The target, a bacterial RelE/ParE family toxin from a type II toxin-antitoxin system: MQPPVKVLQARFYVSKSGRQPVREWLLEMTREDRQTIGEDIKTLEYCWPVGMPRCRVIKGVRHMYEVRSNISDGRTARVLFLLNGGQMVLLHGFLKKSQALPQHELEVAVGRMKEVLSHVLH

The starting minibinder, 66 residues long: QKKKRKEGQPLDILNFAHITNKNGLDLTVKEFVYYYAAFKKKYPKEVDELEKEELFKIFKKFVKEQ

Predicted starting complex, target first:
């Protein structure tokens, strides 16, 4: 059996200080919830593109997307990521409080996206 | 009579993957992707049209026959 080939490779955003906020956020979750989110991200690596209802482009922010994972207690985990040259850079994770994307969460992800893009401009 | 998705509604592949795992196939993500790719080639109409529960019945049989 030949193993399947990833079409995207997920990686964590790394801050200037070496922190990985999405990784740290995942480690704060239960094992079950972390596994659910991780399996969704891994499935995206092999099966991209994936659209609504689980994945959507972020309106007004080119190349930024969101994946939604249904986790325990009826909650939804939302992960914002950048697609860049076959890389799926995980920018920011948060739990759903409303259908809309809260402005603060978007601003965090956009800041990290700009940092990532400034490093690959050659 | 097999239940079909609404016209224009794509399969929620993340939910389908979770259904296969929670309903006893116990596939790793790599195994799911491998079998699903083969399954889609053999049953493209069913993948395009059937509700996830009906599709899972066919997928389960397909996987067990491999």
């Amino acid at each position: 059996m030949q193993p399947p080939v990833k079409v995207l490779q997920a990686r964590f955003y790394v801050s200037k200080s070496g922190r990985q906020p999405v990784r740290e956020w995942l480690l704060e979750m239960t094992r079950e919830d972390r596994q659910t989110i991780g399996e969704d991200i891994k499935t995206l690596e092999y099966c991209w593109p994936v659209g609504m209802p689980r994945c959507r482009v972020i309106k007004g922010v080119r190349h930024m997307y969101e994946v939604r994972s249904n986790i325990s207690d009826g909650r939804t985990a939302r992960v914002l990521f950048l697609l860049n040259g076959g890389q799926m850079v995980l920018l920011h994770g948060f739990l759903k409080k409303s259908q809309a994307l809260p402005q603060h969460e978007l601003e965090v992800a956009v800041g990290r996206m700009k940092e990532v893009l400034s490093h690959v401009l050659h | 009579q097999k239940k079909k998705r609404k016209e224009g509604q794509p399969l929620d592949i993340l939910n389908f993957a979770h259904i296969t795992n929670k309903n006893g196939l116990d596939l790793t993500v790599k195994e799911f992707v491998y079998y699903y790719a083969a399954f889609k080639k053999k049953y493209p109409k069913e993948v395009d049209e059937l509700e996830k529960e009906e599709l899972f019945k066919i997928f389960k049989k397909f996987v067990k026959e491999q």

The target's site includes a helix bearing Glu39, Asp40, Lys42, Thr43, Leu44, Tyr46 and Cys47, an N-terminal stretch with Met1, Gln2 and Pro4, and a loop with Val50, Pro53 and Arg54. Nothing was measured in a lab: all structures and outcomes are computed predictions. Each trial is compared with the parent sequence, the best design so far. Initially this is the starting binder, which cannot be placed on the target with confidence.

Would K30E, in the binder's second helix, be preferred over the parent sequence for engaging the target? Yes, it is predicted to bind better. The binder now takes a defined position, with Glu30 resting against the target's Pro4 and Tyr46 and forming a salt bridge to its Lys42. The gain probably comes from placing a negative charge where lysine would face another positive one. K30E is carried forward.

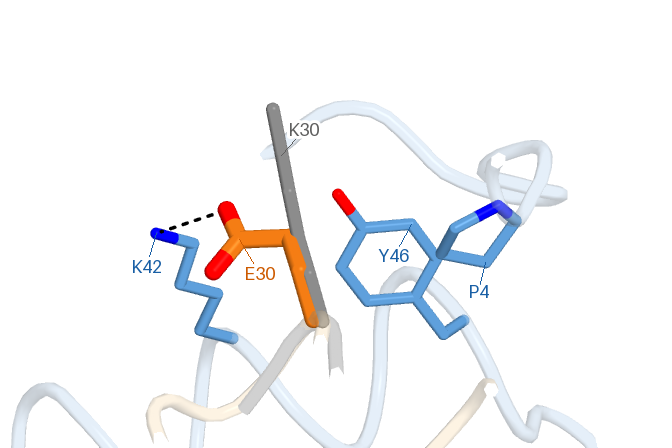
K30E, with the old side chain in gray, the new one in orange, and the target's Pro4, Lys42 and Tyr46 in blue. Only one of the repeated predictions is pictured each time, with dashes for its possible hydrogen bonds; only those that persist from model to model count as bonds in the text.

Does L14Y, in the binder's first helix, reduce its hold on the target? Yes, the predicted hold is greatly reduced. Leu14 lies against the target's Asp40, Thr43, Leu44 and Arg54, whereas the tyrosine variant has no reliable placement. A rigid ring tipped with a hydroxyl may be too bulky for this space between helix and loop.

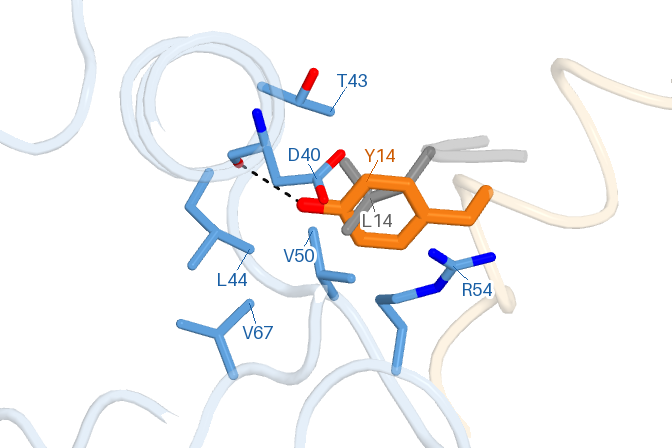
L14Y among the target's Asp40, Thr43, Leu44 and Arg54.

Does L14R retain less affinity than the parent sequence? Yes, it is predicted to retain far less. Leucine's packing gives way to an uncertain binding arrangement. Although the target's Asp40 might seem a partner for arginine, its Arg54 borders the same spot, and a long, positive side chain is probably a poor substitute for compact hydrocarbon.

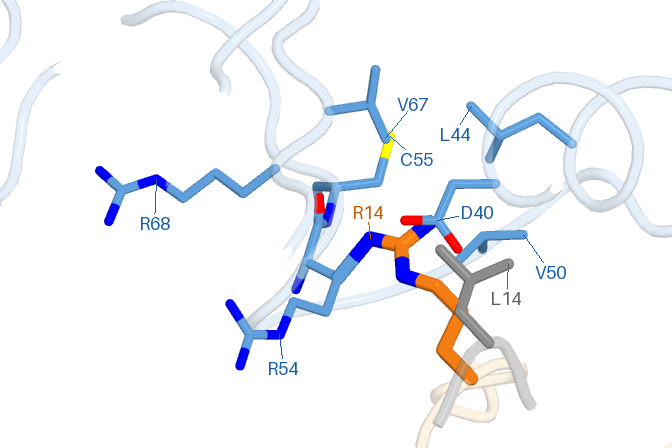
L14R with the target's Asp40, Leu44, Arg54 and Val67.

Would L14D, with a negative charge at that position, be preferred? No, the parent sequence is predicted to bind far better. No dependable complex emerges. Aspartate offers little nonpolar surface to the target's Thr43 and Leu44 and may be repelled by its Asp40. The failure of both charges suggests that leucine's hydrophobic character matters.

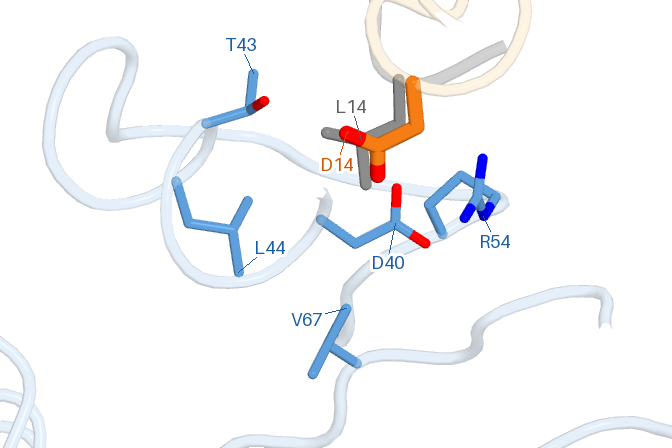
L14D laid onto the parent's pose, beside the target's Asp40, Thr43, Leu44 and Arg54.

Does D12Y, in a binder loop, loosen the hold on the target? Yes, the modelled hold is much weaker. Asp12 sits against the target's Pro53 and Arg54 and makes a salt bridge with the arginine. With tyrosine, the binder's position becomes uncertain, plausibly because a neutral ring cannot replace that charge pairing.

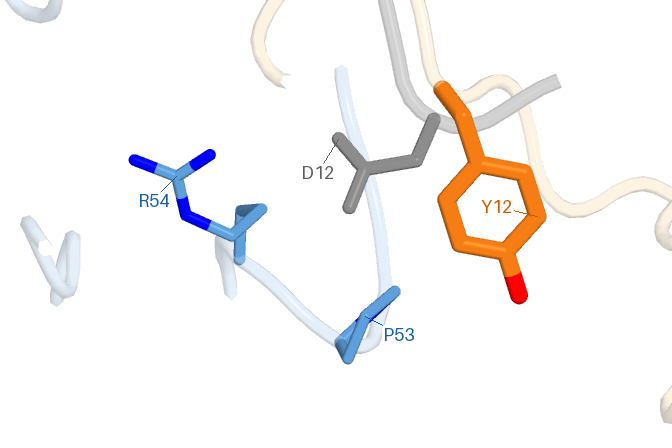
D12Y laid onto the parent's pose, near the target's Pro53 and Arg54.

Does V29L, in the binder's second helix, leave it with less affinity? Yes, its predicted affinity is lower. Val29 nestles against Glu39, Lys42, Thr43 and Tyr46 on the target's helix, and the leucine variant cannot be placed reliably. Both side chains are hydrophobic, so leucine's extra length or different branching is the likely difficulty.

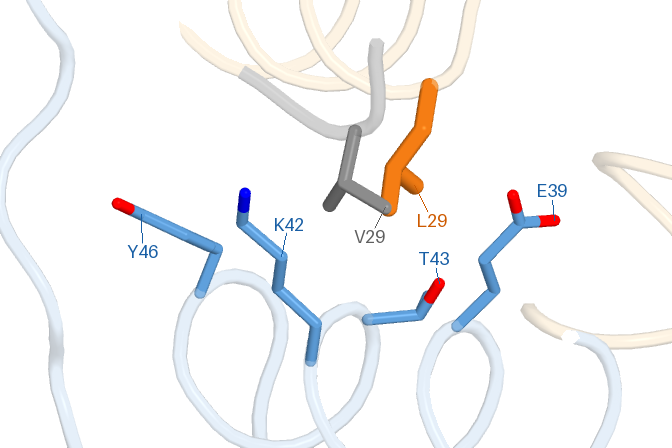
V29L with the target's Glu39, Lys42, Thr43 and Tyr46.

Would V29E engage the target better than the parent sequence does? No, the parent is expected to bind far better. Valine's fit against the target helix is replaced by no clear arrangement. Glutamate could in principle pair with the target's Lys42, but it would also approach Glu39 and put a charge where a nonpolar group was packed.

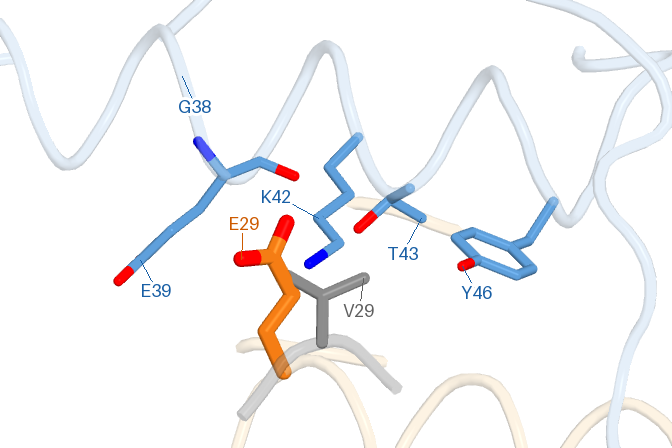
V29E beside the target's Glu39, Lys42, Thr43 and Tyr46.

Does V29N reduce how well the binder holds on? Yes, the predicted hold drops sharply, and the binder no longer has a well-defined position. Asparagine is uncharged and close to valine in size, but polar. Together, these substitutions suggest that the patch around the target's Thr43 and Tyr46 suits a side chain both small and hydrophobic.

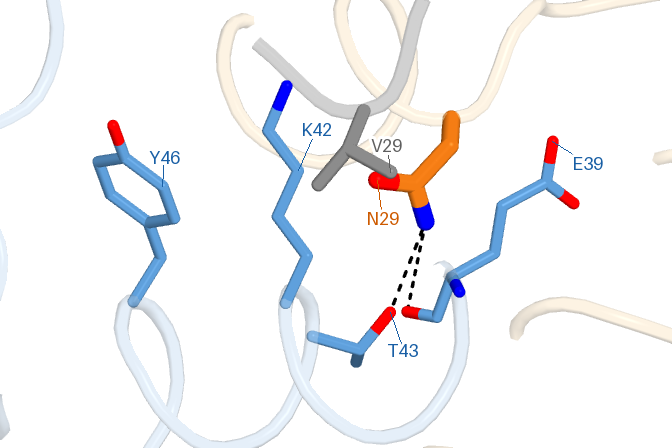
V29N and the target's Glu39, Lys42, Thr43 and Tyr46.

Does the V33W variant retain less affinity for the target? Yes, far less is predicted. The binder's Val33, a helical turn beyond Val29, touches the target's Pro4 and Tyr46. Tryptophan leaves the docking in doubt, perhaps because its large double ring keeps the second helix from approaching closely.

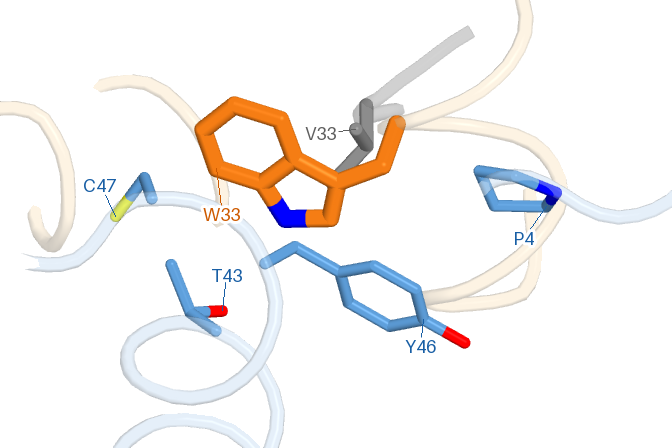
V33W with the target's Pro4, Thr43, Tyr46 and Cys47.

Would D12W be preferred over the parent sequence? No, the parent binds far better in the prediction. The mutation removes the carboxylate that pairs with the target's Arg54, and no trustworthy placement remains. Aromatic rings can stack on proline or arginine, but neither tryptophan nor tyrosine appears to compensate for the small acidic residue here.

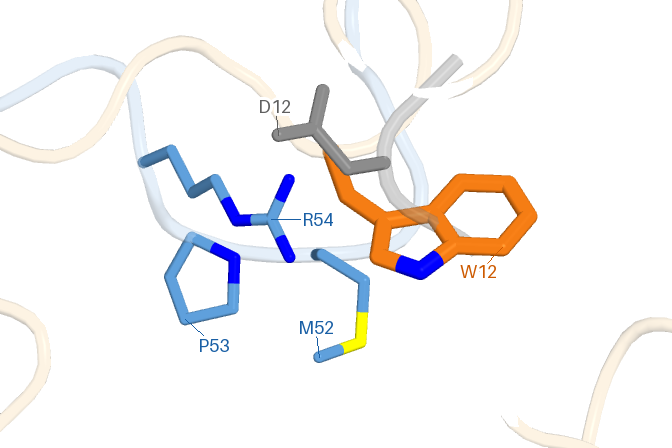
D12W near the target's Met52, Pro53 and Arg54.

Does A37F, farther along the binder's second helix, weaken its hold? No, the predicted hold becomes firmer. Ala37 has no consistent contact with the target, while Phe37 just grazes the target's Tyr46 and Cys47. The binder's Tyr35 also gains contact with the target's Met1. The ring may extend the nonpolar interface, although its light touch makes that explanation tentative. A37F joins K30E in the parent sequence.

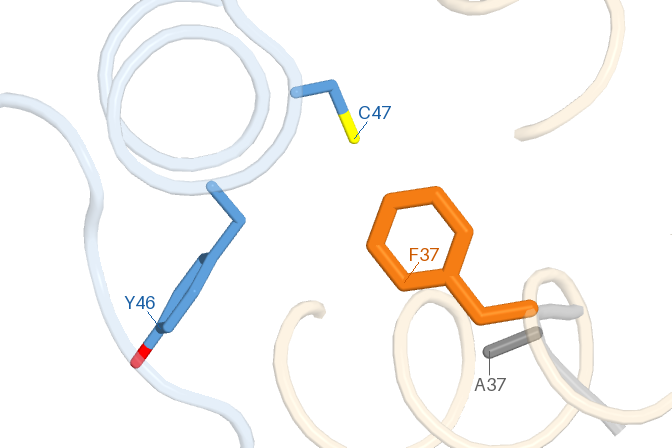
A37F beside the target's Tyr46 and Cys47.

Does V33M retain less affinity than this new parent? Yes, its computed affinity is much lower. Met33 keeps valine's contacts with the target's Pro4 and Tyr46 and adds Cys47, and the binder's Phe37 reaches Pro4. However, the binder's Val29 loses the target's Thr43, and its Glu30 loses Pro4. The longer side chain seems to shift the helix, gaining contacts at the cost of a better fit nearby.

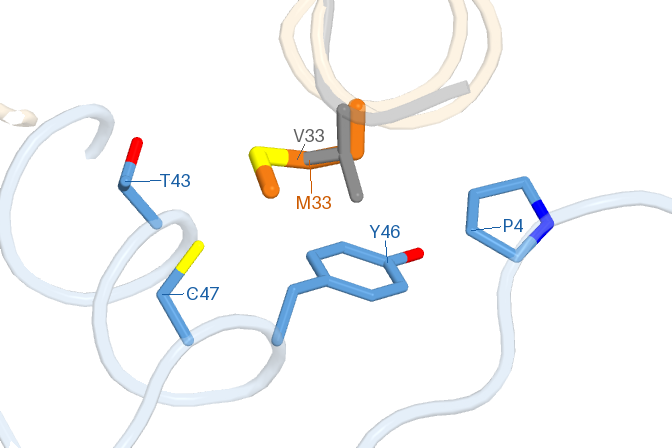
V33M among the target's Pro4, Thr43, Tyr46 and Cys47.

Would E30K, restoring the starting lysine with Phe37 now present, be preferred? No, the parent sequence is predicted to bind better. Lys30 still touches the target's Tyr46 but lacks the Pro4 contact and the salt bridge to Lys42. The binder's Glu31 and Tyr35 also leave the target's Met1, while its Tyr34 picks up the target's Gln2. This supports charge pairing as the reason glutamate is favored.

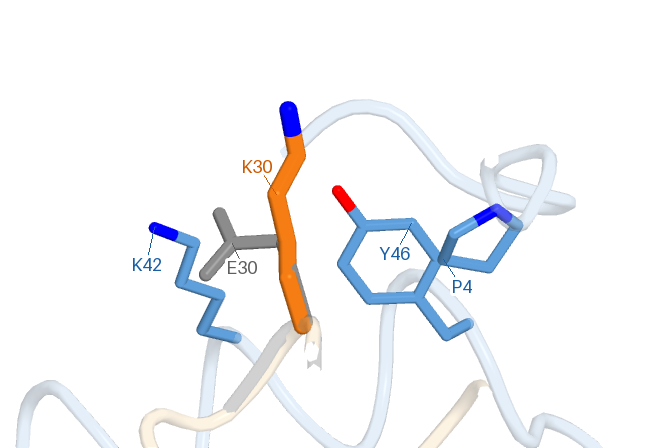
E30K with the target's Pro4, Lys42 and Tyr46.

Does N15G, in the binder's first helix, reduce its hold on the target? No, the modelled hold is stronger. Asn15 and Gly15 each only brush the target's Arg54, so the contacts do not explain the gain. Glycine usually destabilizes helices, but here it might relieve crowding or let the backbone adjust. N15G is kept alongside K30E/A37F.

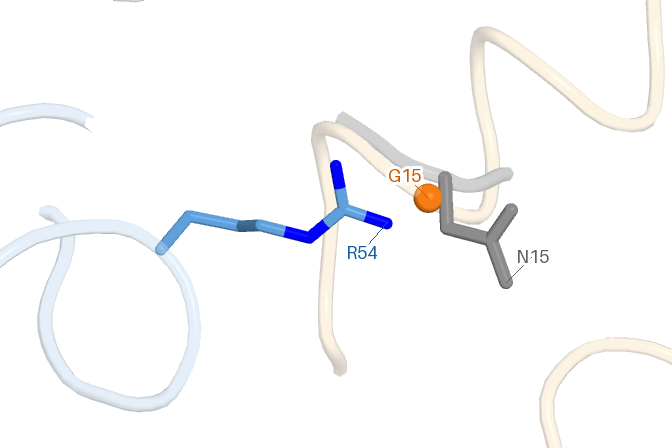
N15G next to the target's Arg54.

Does N21D, also in the first helix, leave the binder with less affinity? Yes, it is expected to have far less. Neither Asn21 nor Asp21 makes a lasting contact with the target, though the binder's Val29 loses touch with the target's Thr43. Longer-range repulsion from the target's acidic Glu39 and Asp40 is possible, but the contacts alone do not account for so large a drop.

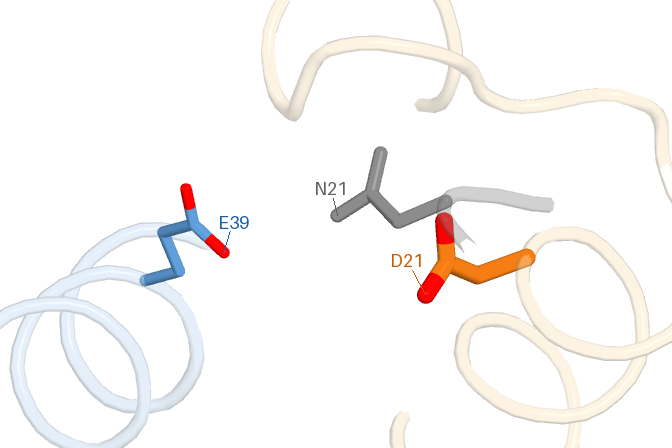
N21D with the target's Glu39.

Would L14I be preferred for engaging the target? No, it and the parent sequence are predicted to bind about equally well. Ile14 meets the same target residues as leucine, namely Asp40, Thr43, Leu44 and Arg54, although the binder's Val29 slips off Thr43. Unlike tyrosine, arginine and aspartate, isoleucine preserves both size and hydrophobicity, which probably explains the tolerance. The parent keeps Leu14.

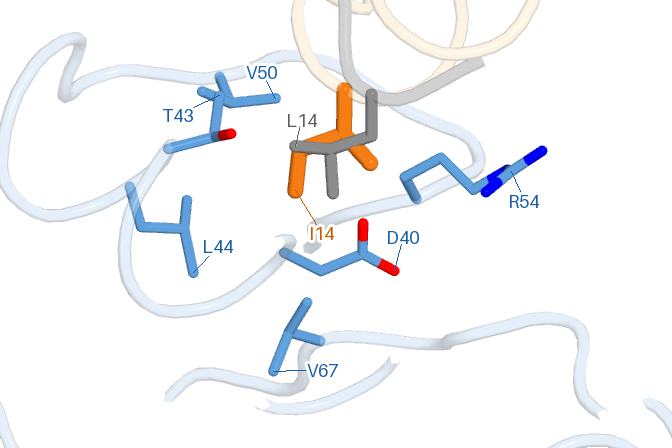
L14I among the target's Asp40, Thr43, Leu44 and Arg54.

Does V29E reduce the hold now that the parent sequence includes N15G/A37F? Yes, the predicted hold is again greatly reduced. Where Val29 fits against the target's Glu39, Lys42, Thr43 and Tyr46, glutamate leaves the complex undefined. Gains elsewhere apparently cannot offset a longer, charged side chain here.

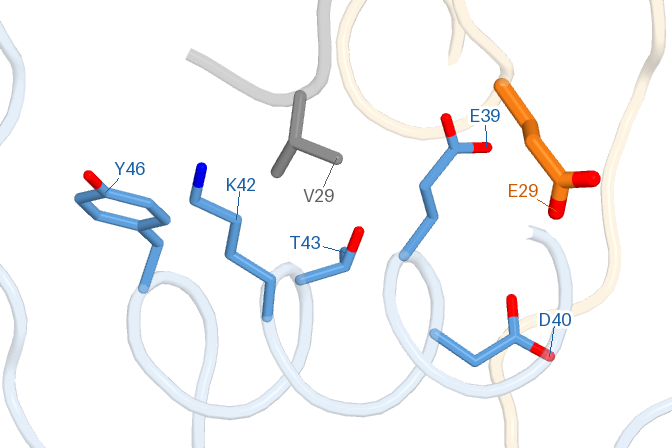
V29E laid onto the parent's pose, with the target's Glu39, Lys42, Thr43 and Tyr46.

Does V33Y retain less affinity than the parent sequence? Yes, it is predicted to retain much less. Valine's contact with the target's Pro4 and Tyr46 gives way to an unreliable placement. Tyrosine, tryptophan and methionine differ chemically but are all larger than valine, which points to limited room at this position.

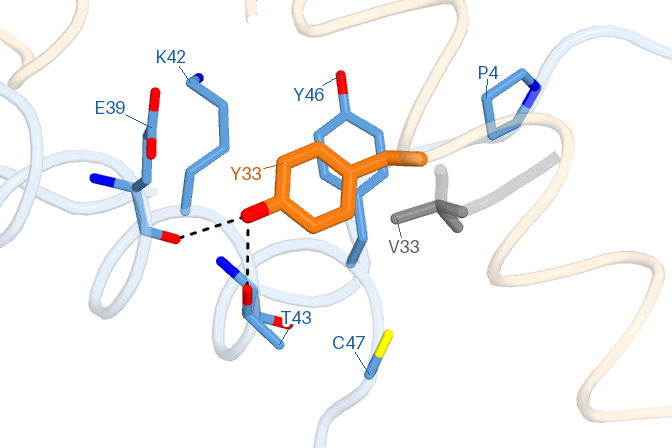
V33Y beside the target's Pro4, Thr43, Tyr46 and Cys47.

The best design overall is N15G/K30E/A37F, which has a confidently modelled interface and is predicted to bind far better than the start: QKKKRKEGQPLDILGFAHITNKNGLDLTVEEFVYYYFAFKKKYPKEVDELEKEELFKIFKKFVKEQ

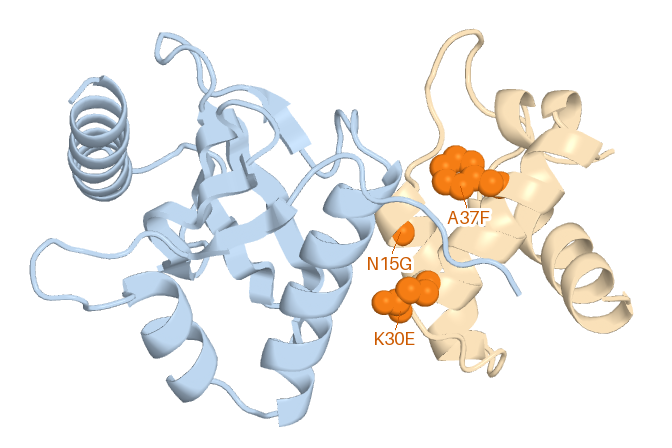
The final complex, with the target in pale blue, the binder in pale orange, and side chains that differ from the start as orange spheres.

For this target, the predictions favor closely fitted hydrophobic side chains flanked by acidic ones. The binder's position 14 calls for leucine or isoleucine against the target's Thr43 and Leu44, and positions 29 and 33 for valine around the target's Tyr46. The binder's Asp12 and Glu30 supply salt bridges to the target's Arg54 and Lys42, respectively. Phenylalanine is favored at binder position 37, where it finally rests on the target's Cys47, as is glycine at 15, for less clear reasons.

Other modelled contacts were not tested by mutation: the binder's Ile13 lies against the target's Val50, its His18 hydrogen-bonds to the target's Asp40, and its Glu31, Tyr34 and Tyr35 gather at the target's Met1.

The predictions disfavor large aromatic rings at binder position 12, charge or tyrosine at 14, aspartate at 21, longer or polar side chains at 29, lysine at 30, and added bulk at 33.